# A nanobody against an Actinomycetota glutaredoxin family protein

The target is a glutaredoxin family protein from an Actinomycetota bacterium.

Target sequence: MGTTPPVTVYSLTTCGWSRKAKDYFRQRGIEAFVIEYDTAGPALQQKMSAEMRKEGADGFPFVRIGGRVVKGYDPAAYDRLLRGA

Starting nanobody sequence: QVQLQESGGGLVQAGGSLRLSCAASGNTDDIYLMGWYRQAPGKERELVASITFDGGTLYADSVKGRFTISRDNAKNTVYLQMNSLKPEDTAVYYCAARAGGNGGSFGIFESAYDYWGQGTQVTVSS

Predicted starting complex, target first:
Amino acid sequence: MGTTPPVTVYSLTTCGWSRKAKDYFRQRGIEAFVIEYDTAGPALQQKMSAEMRKEGADGFPFVRIGGRVVKGYDPAAYDRLLRGA
Amino acid sequence: QVQLQESGGGLVQAGGSLRLSCAASGNTDDIYLMGWYRQAPGKERELVASITFDGGTLYADSVKGRFTISRDNAKNTVYLQMNSLKPEDTAVYYCAARAGGNGGSFGIFESAYDYWGQGTQVTVSS
Repeated sequence: MGTTPPVTVYSLTTCGWSRKAKDYFRQRGIEAFVIEYDTAGPALQQKMSAEMRKEGADGFPFVRIGGRVVKGYDPAAYDRLLRGA
Repeated sequence: QVQLQESGGGLVQAGGSLRLSCAASGNTDDIYLMGWYRQAPGKERELVASITFDGGTLYADSVKGRFTISRDNAKNTVYLQMNSLKPEDTAVYYCAARAGGNGGSFGIFESAYDYWGQGTQVTVSS
């Protein structure tokens, strides 16, 4: 609803953990903005990689909830950030 | 706790093919992600290809369509089929692996990998 923070998921189409992260938000009715790294063009991949490195992330899924980053599939962390603290 | 042994490198003419193998031994039940990196003289090590236990793959743009990564989970071995080789592919190729207990992510940066092989030289002459 209007209190749900924005969610972005950087994903790989061939990654089980990325799929689990996308499924987590879908099952809760949360529309995540998903970008599939492995189908993105080189320029977008470079931008995504730079953002991930800046946040100390090394892979996928890379999940941003309301400005806070969760590295990898971590539903407990997703729960905490979606509830606000 | 995991040892990686590469094989299959060598000298080949441009346009030729090589197949690299990387056999993992030790506590391999914990290995989810394996891949190949390469390092040319004077350059930083770069990702070539990676593959998950589930068969998920990622390739560097420079090798897409020419290289194929595959995995035989029963043998704990990953392969890199390298076709249409170019002089620019000349490098030491390293096998790398990541333990599966590290937070459920598909790593694409060198820092994501816990175990590394000693490397195998691939030289492509023009």

The site on the target takes in the loop residues Leu12, Thr14 and Cys15, the adjoining helix residues Gly16 and Trp17, and a loop running from Ala57 to Pro61. Tyr37, Asp38, the helical Ser49 and Arg53, and the stretch from Lys71 to Tyr73 complete it.

All structures and binding outcomes described here are computed, with none measured by experiment. Numbering is sequential along each chain and follows no antibody scheme. Every edit is to the nanobody, and each step is compared with the parent sequence, meaning the best design up to that point. The starting nanobody has no reliably predicted position on the target.

## Positions in CDR2 and CDR3

Step 1 is G56R, which puts a long, positive side chain in place of a CDR2 glycine with no assignable contacts. Predicted binding is reduced, and the edit is dropped. The nanobody's position remains uncertain, so no contact explains the loss.

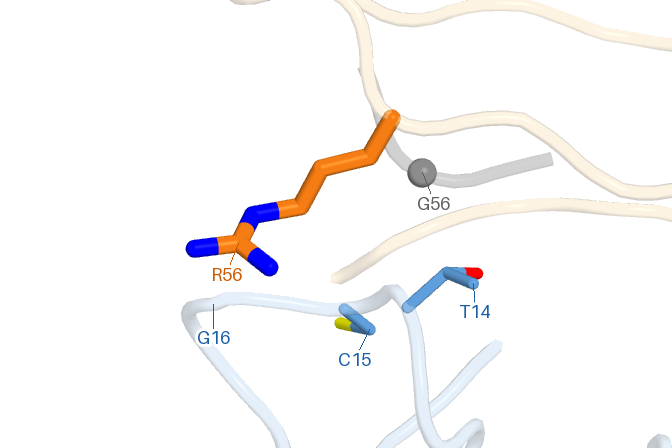
G56R near the target's Thr14, Cys15 and Gly16, with the old side chain in gray, the new one in orange and target residues in blue. The close-ups each come from a single predicted structure, whose polar contacts are dashed; the text counts only contacts that most of the models share.

In step 2, I108Y exchanges a CDR3 isoleucine, also without known partners, for an aromatic ring. Predicted binding is essentially unchanged. The complex is still unsettled, and Ile108 stays.

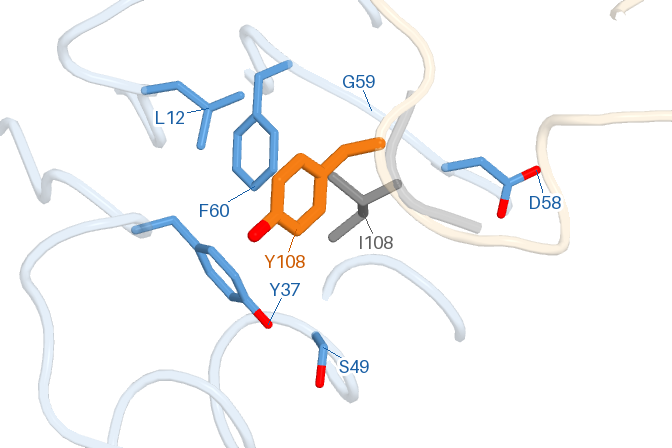
I108Y with the target's Leu12, Tyr37, Asp58 and Phe60.

Step 3 combines G56N in CDR2 with R98N in CDR3, where neither old residue has a dependable contact. The pair scores below the parent sequence and is set aside. With no trustworthy placement, the cost cannot be traced to either asparagine.

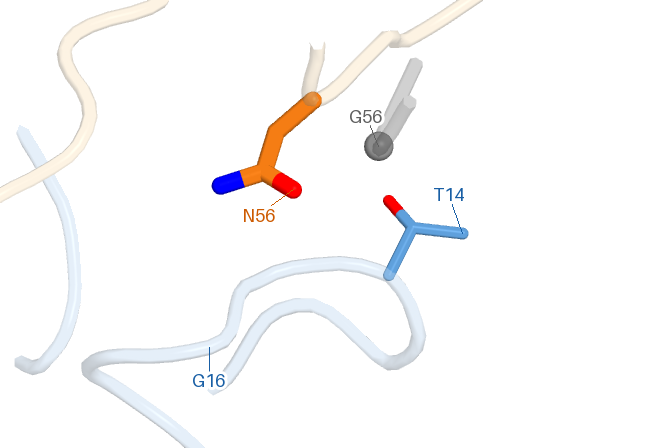
G56N beside the target's Thr14 and Gly16.

Step 4, G103T, adds a small branched side chain at another CDR3 glycine whose partners are unknown. Predicted binding stays about level. No defined interface emerges, and the starting sequence remains the parent.

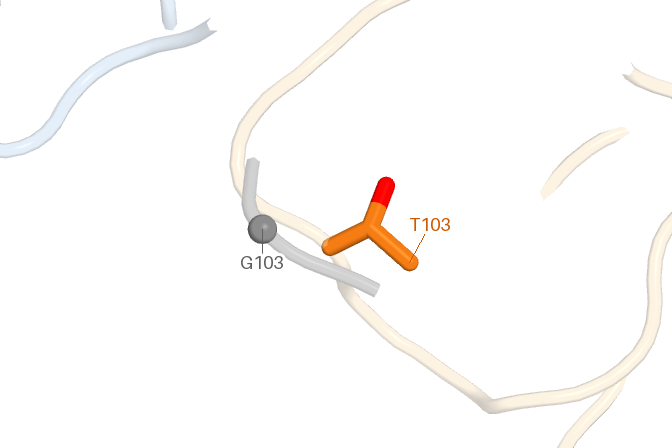
G103T, with no target residue close enough to be drawn.

## The middle of CDR3

Step 5 makes G104K and S105L together, replacing small residues that have no established contacts. Predicted binding is improved, and both edits are carried forward. The nanobody now has a well-defined position. Lys104 lies against the target's Trp17 and Tyr73 and forms a backbone-to-backbone hydrogen bond with Tyr73, while Leu105 rests on the target's Gly59. Lysine's hydrocarbon stem can cover aromatic rings, and leucine can cover the backbone a glycine leaves exposed. Both may help seat the loop, but their shares cannot be separated.

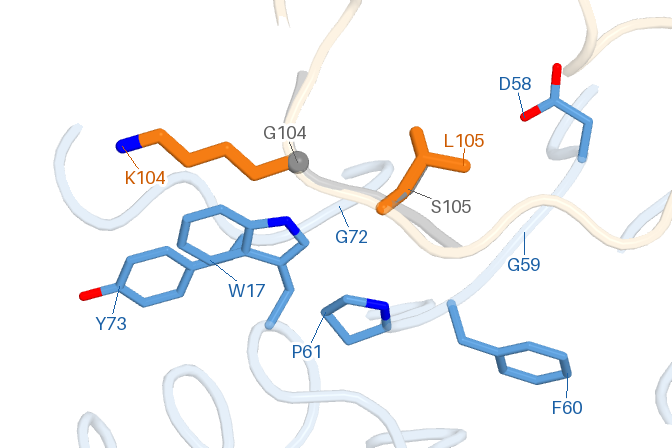
G104K and S105L among the target's Trp17, Gly59, Phe60 and Tyr73.

Step 6 is I108V. In the parent sequence, Ile108 touches the target's Tyr37 and Phe60, and its backbone hydrogen-bonds to that of Asp58. The variant is predicted to bind more weakly and is not kept. Its placement becomes uncertain again, which suggests that the single carbon valine lacks helps hold the loop against those rings.

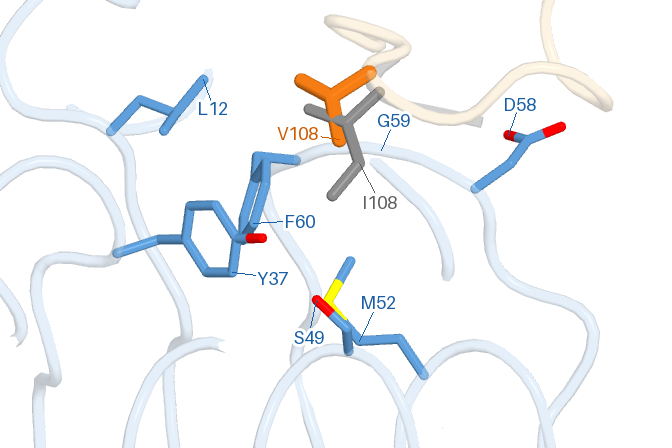
I108V with the target's Tyr37, Asp58 and Phe60.

## CDR1 and CDR2

Step 7 pairs Y32I in CDR1 with G56D in CDR2. Tyr32 leans on the target's Trp17, and Gly56 only grazes Thr14. Predicted binding is stronger, so this becomes the parent sequence. Ile32 keeps the Trp17 contact, and Asp56 hydrogen-bonds to the backbone of the target's Gly16. The nanobody's Thr52 and Phe53 also reach Trp17, while Lys104 stops lying against Tyr73 and Phe109 leaves the target's Ala57.

Gly16 sits at the start of a helix, where free backbone NH groups tend to welcome a carboxylate. That would fit the poorer showing of arginine and asparagine at position 56, though those were tried without a defined interface, and Y32I may contribute here.

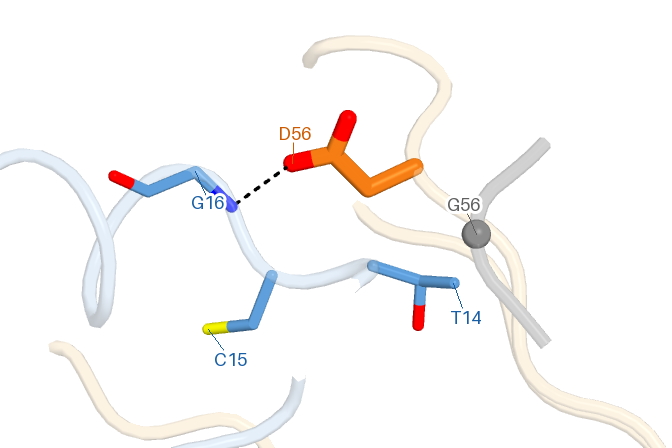
G56D next to the target's Thr14, Cys15 and Gly16.

## CDR3 from position 101 to 108

Step 8 tries I108V on the new parent sequence, where Ile108 still meets the target's Tyr37, Phe60 and Asp58 backbone. Once more, predicted binding is weaker, and isoleucine is retained. Val108 keeps the backbone bond and Phe60 but loses Tyr37, even as Leu105 picks up the target's Lys71 and Gly72. Valine appears too short to span both rings.

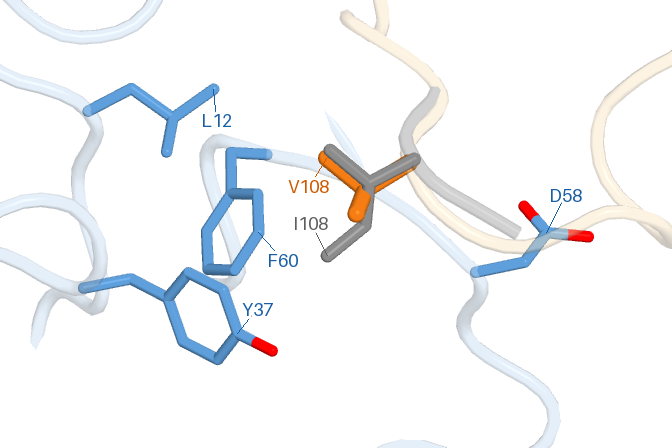
I108V with the target's Leu12, Tyr37, Asp58 and Phe60.

Step 9 combines G101K and F106Y. Gly101 has no persistent partner, whereas Phe106 sits against the target's Leu12 and Cys15 and makes a backbone-to-backbone hydrogen bond with Phe60. Together the edits are expected to hurt binding, and both are discarded. Lys101 finds no lasting contact, and Tyr106 keeps the old ones while adding Trp17. Elsewhere, the nanobody's Phe53 loses Trp17, Lys104 regains Tyr73, and Leu105 reaches Lys71 and Gly72. A hydroxyl may be unwelcome in this nonpolar spot, or the lysine may disturb the loop; the contacts do not settle which.

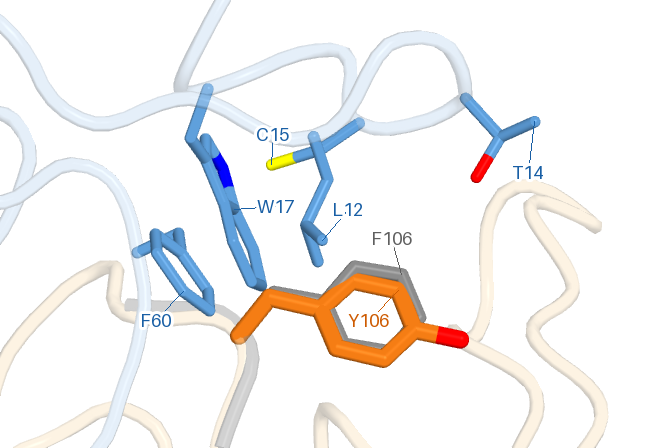
F106Y with the target's Leu12, Cys15, Trp17 and Phe60.

Step 10 brings L105F and G107E. Leu105 lies over the target's Asp58 and Gly59, which Gly107 just brushes. Predicted binding is sharply reduced, and the parent sequence stands. The complex loses its defined arrangement. Repulsion between glutamate and Asp58 is a plausible cause, but the larger ring at 105 could also be responsible.

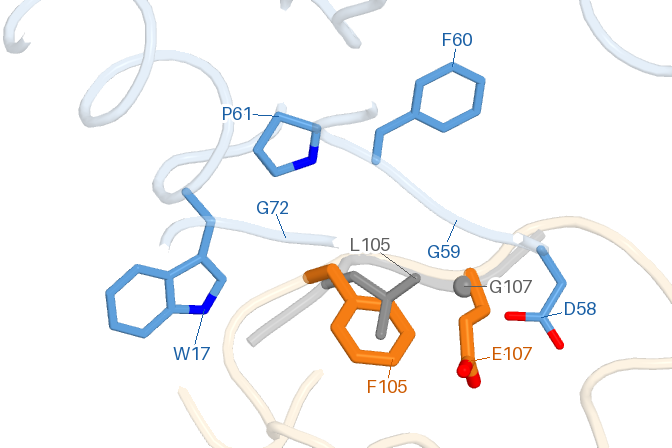
L105F and G107E around the target's Asp58, Gly59 and Phe60.

Step 11, G107Y, changes only the glycine that skims the target's Asp58 and Gly59. This design is predicted to bind more tightly and becomes the parent sequence. Tyr107 rests against Asp58, and the contacts shift around it. The nanobody's Asn102 hydrogen-bonds to the Lys71 backbone, the backbone of Gly103 bonds to Trp17, and Lys104 lies against Tyr73 again. Ile32, Thr52 and Phe53 all let go of Trp17. The gain probably reflects both the uncharged ring covering Asp58 and a better-seated CDR3.

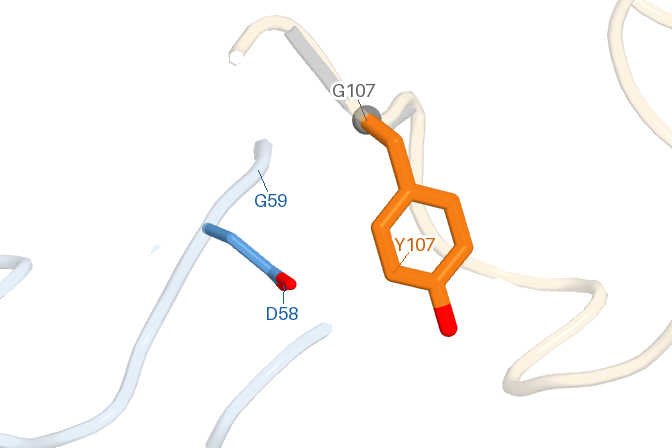
G107Y beside the target's Asp58 and Gly59.

Step 12 is K104V, at the lysine that contacts the target's Trp17 and Tyr73 and bonds to the Tyr73 backbone. It scores far below the parent sequence and is rejected. Val104 still touches both rings, but the backbone bond is gone, as is the one from Asn102 to Lys71. A short side chain branching close to the backbone may keep this part of the loop from lining up with the target.

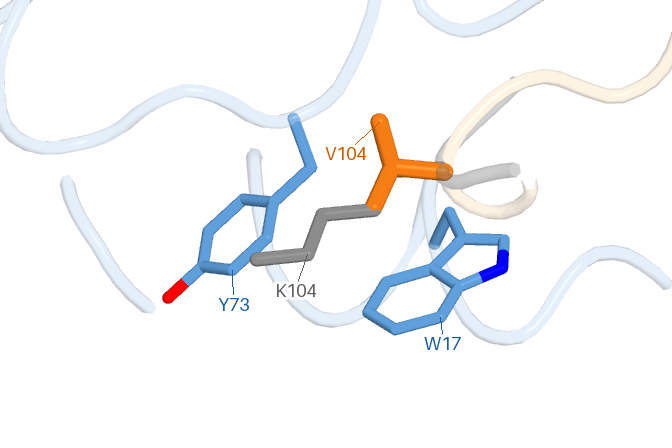
K104V with the target's Trp17 and Tyr73.

In step 13, Y107P replaces the ring lying on the target's Asp58 with proline. Predicted binding is much weaker, so Tyr107 stays. Pro107 makes only glancing contact with Asp58 and Gly59. The hydrogen bonds from Asn102 and Gly103 disappear, and Leu105 loses Lys71. The nanobody's Arg98 gains a salt bridge to Asp58 and Phe109 reaches the target's Met52, but these do not compensate. Proline's constrained backbone likely bends the loop out of register.

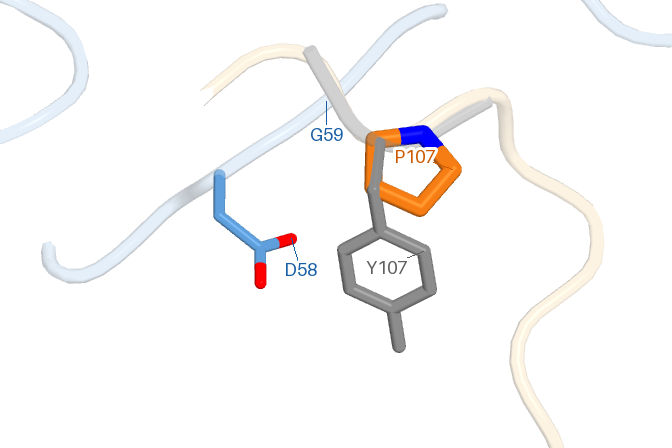
Y107P next to the target's Asp58 and Gly59.

Step 14 tests L105F alone, with Leu105 now nestled against the target's Gly59, Lys71 and Gly72. Predicted binding is reduced, and leucine is kept. Phe105 holds those partners and adds Asp58 and Phe60, so lost contacts do not explain the result. The rigid ring may fit between these target segments less comfortably than leucine does.

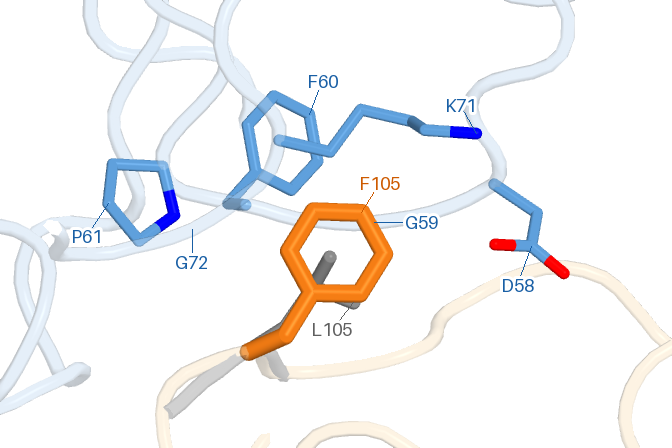
L105F among the target's Asp58, Gly59, Phe60, Lys71 and Gly72.

Step 15 makes F106L and Y107H. Phe106 covers the target's Leu12 and Cys15 and bonds to the Phe60 backbone, while Tyr107 covers Asp58. The variant is predicted to bind far more weakly and goes no further. It can no longer be placed with confidence. Shrinking neighbouring aromatic residues may remove too much contact surface, although neither edit is tested alone.

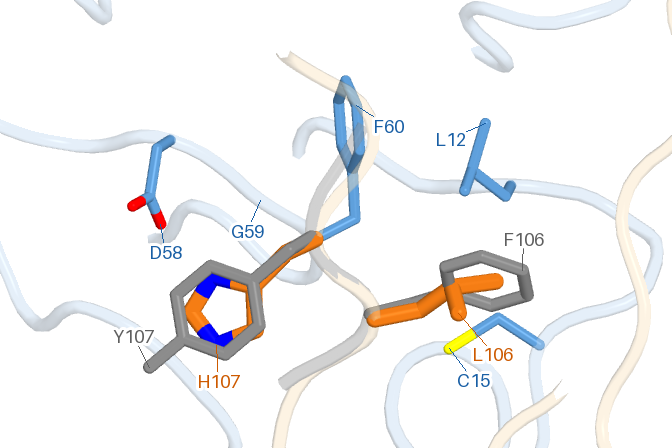
F106L and Y107H with the target's Leu12, Cys15, Asp58 and Phe60.

## CDR2 position 56 and the CDR3 core

Step 16 joins D56S to L105F. Asp56 touches the target's Cys15 and hydrogen-bonds to the Gly16 backbone, and Leu105 meets Gly59, Lys71 and Gly72. Predicted binding is greatly reduced, and neither edit is kept. Ser56 preserves the aspartate's contacts, and Phe105 makes the same ones as in step 14. Since L105F alone costs less, serine seems to add to the loss, perhaps because a neutral hydroxyl suits the helix start less well than a negative charge.

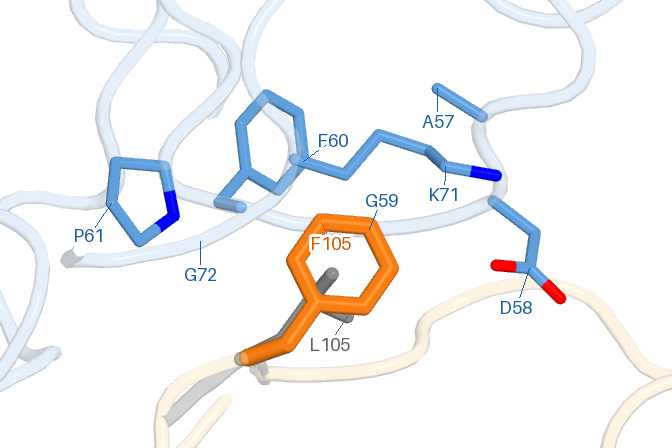
L105F with the target's Asp58, Gly59, Phe60, Lys71 and Gly72.

Step 17 consists of Y107F and I108L. Tyr107 rests on the target's Asp58, and Ile108 spans Tyr37 and Phe60 while bonding to the Asp58 backbone. The pair scores far below the parent sequence and is dropped. Although both edits are conservative, the nanobody is left without a reliable position. The tyrosine's hydroxyl, the isoleucine's branching pattern or both may matter.

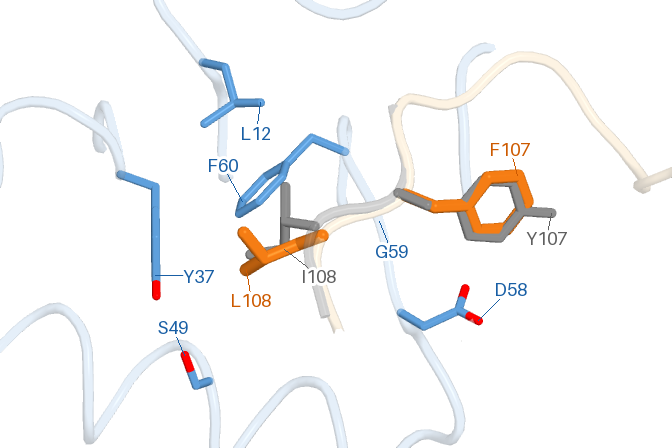
Y107F and I108L with the target's Tyr37, Asp58, Gly59 and Phe60.

## CDR3 positions 103 and 105

Step 18 is G103I, at the glycine whose backbone hydrogen-bonds to the target's Trp17. The edit is expected to help binding and joins the parent sequence. Ile103 keeps that bond and adds no side-chain contact, so the contacts leave the gain unexplained. A branched residue might stiffen the loop in a useful shape. Threonine, also branched, made no difference in step 4, but that design had no defined interface to stabilize.

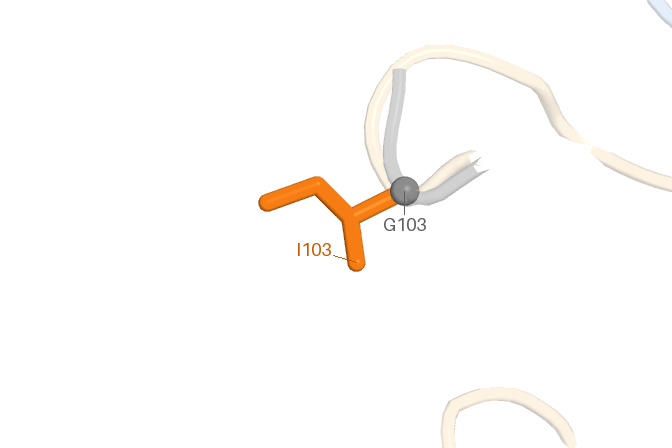
G103I, with no target residue near enough to appear.

Step 19 combines I103P and L105G. Ile103 provides the backbone bond to the target's Trp17, and Leu105 sits against Gly59, Lys71 and Gly72. Predicted binding is far weaker, and both edits are rejected. Pro103 only grazes Trp17, and Gly105 scarcely reaches Trp17 and Phe60. The nanobody's Asp56 loses its contact with Cys15, Thr57 its bond to Thr14, and Ile108 its bond to Asp58. New contacts from Asp54 to Trp17, Arg98 to Asp58 and Asn102 to the Tyr73 backbone do not make up the difference. Removing the leucine while constraining the backbone nearby probably shifts the whole interface.

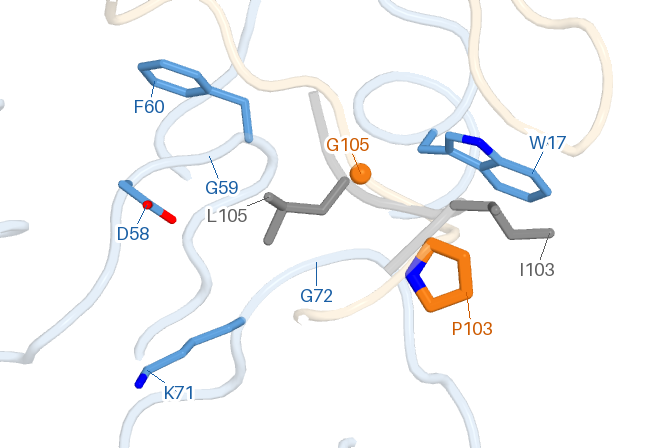
I103P and L105G with the target's Trp17, Gly59, Phe60, Lys71 and Gly72.

## The assembled interface

The best design is the one from step 18, carrying Y32I, G56D, G103I, G104K, S105L and G107Y. Its predicted binding is far stronger than that of the starting nanobody, and its interface is modelled with confidence.

Final sequence: QVQLQESGGGLVQAGGSLRLSCAASGNTDDIILMGWYRQAPGKERELVASITFDGDTLYADSVKGRFTISRDNAKNTVYLQMNSLKPEDTAVYYCAARAGGNIKLFYIFESAYDYWGQGTQVTVSS

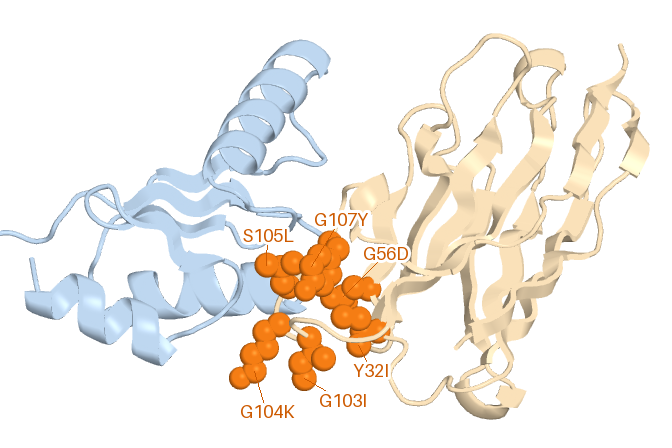
The whole final complex, with the target in pale blue, the nanobody in pale orange and side chains that differ from the start as orange spheres.

## What this target wants from a binder

The predictions favor a CDR3 held along the target by backbone hydrogen bonds: Asn102 to the target's Lys71, Ile103 to Trp17, Lys104 to Tyr73, Phe106 to Phe60 and Ile108 to Asp58. Isoleucine is preferred to glycine at 103, possibly for loop shape. Position 104 suits a long, flexible side chain across Trp17 and Tyr73, and 105 suits leucine against Gly59, Lys71 and Gly72. Phenylalanine at 106 covers Leu12 and Cys15, though its replacements are only tried in pairs. Tyrosine is favored at 107 over Asp58, and isoleucine at 108 to reach both Tyr37 and Phe60. The unedited Phe109 lies against the target's Ser49, Arg53 and Asp58.

CDR2 supplies a polar anchor. The predictions favor aspartate at 56, bonded to the Gly16 backbone, with the nanobody's Asp54 bonded to Trp17 and the backbone of Thr57 to Thr14.

They disfavor valine at 104 or 108, phenylalanine at 105 and proline at 107. With less certainty, they also argue against serine at 56, glutamate at 107 beside the target's Asp58, and proline at 103 combined with glycine at 105. Extra contacts do not appear to make up for a CDR3 that fits poorly or loses its backbone bonds.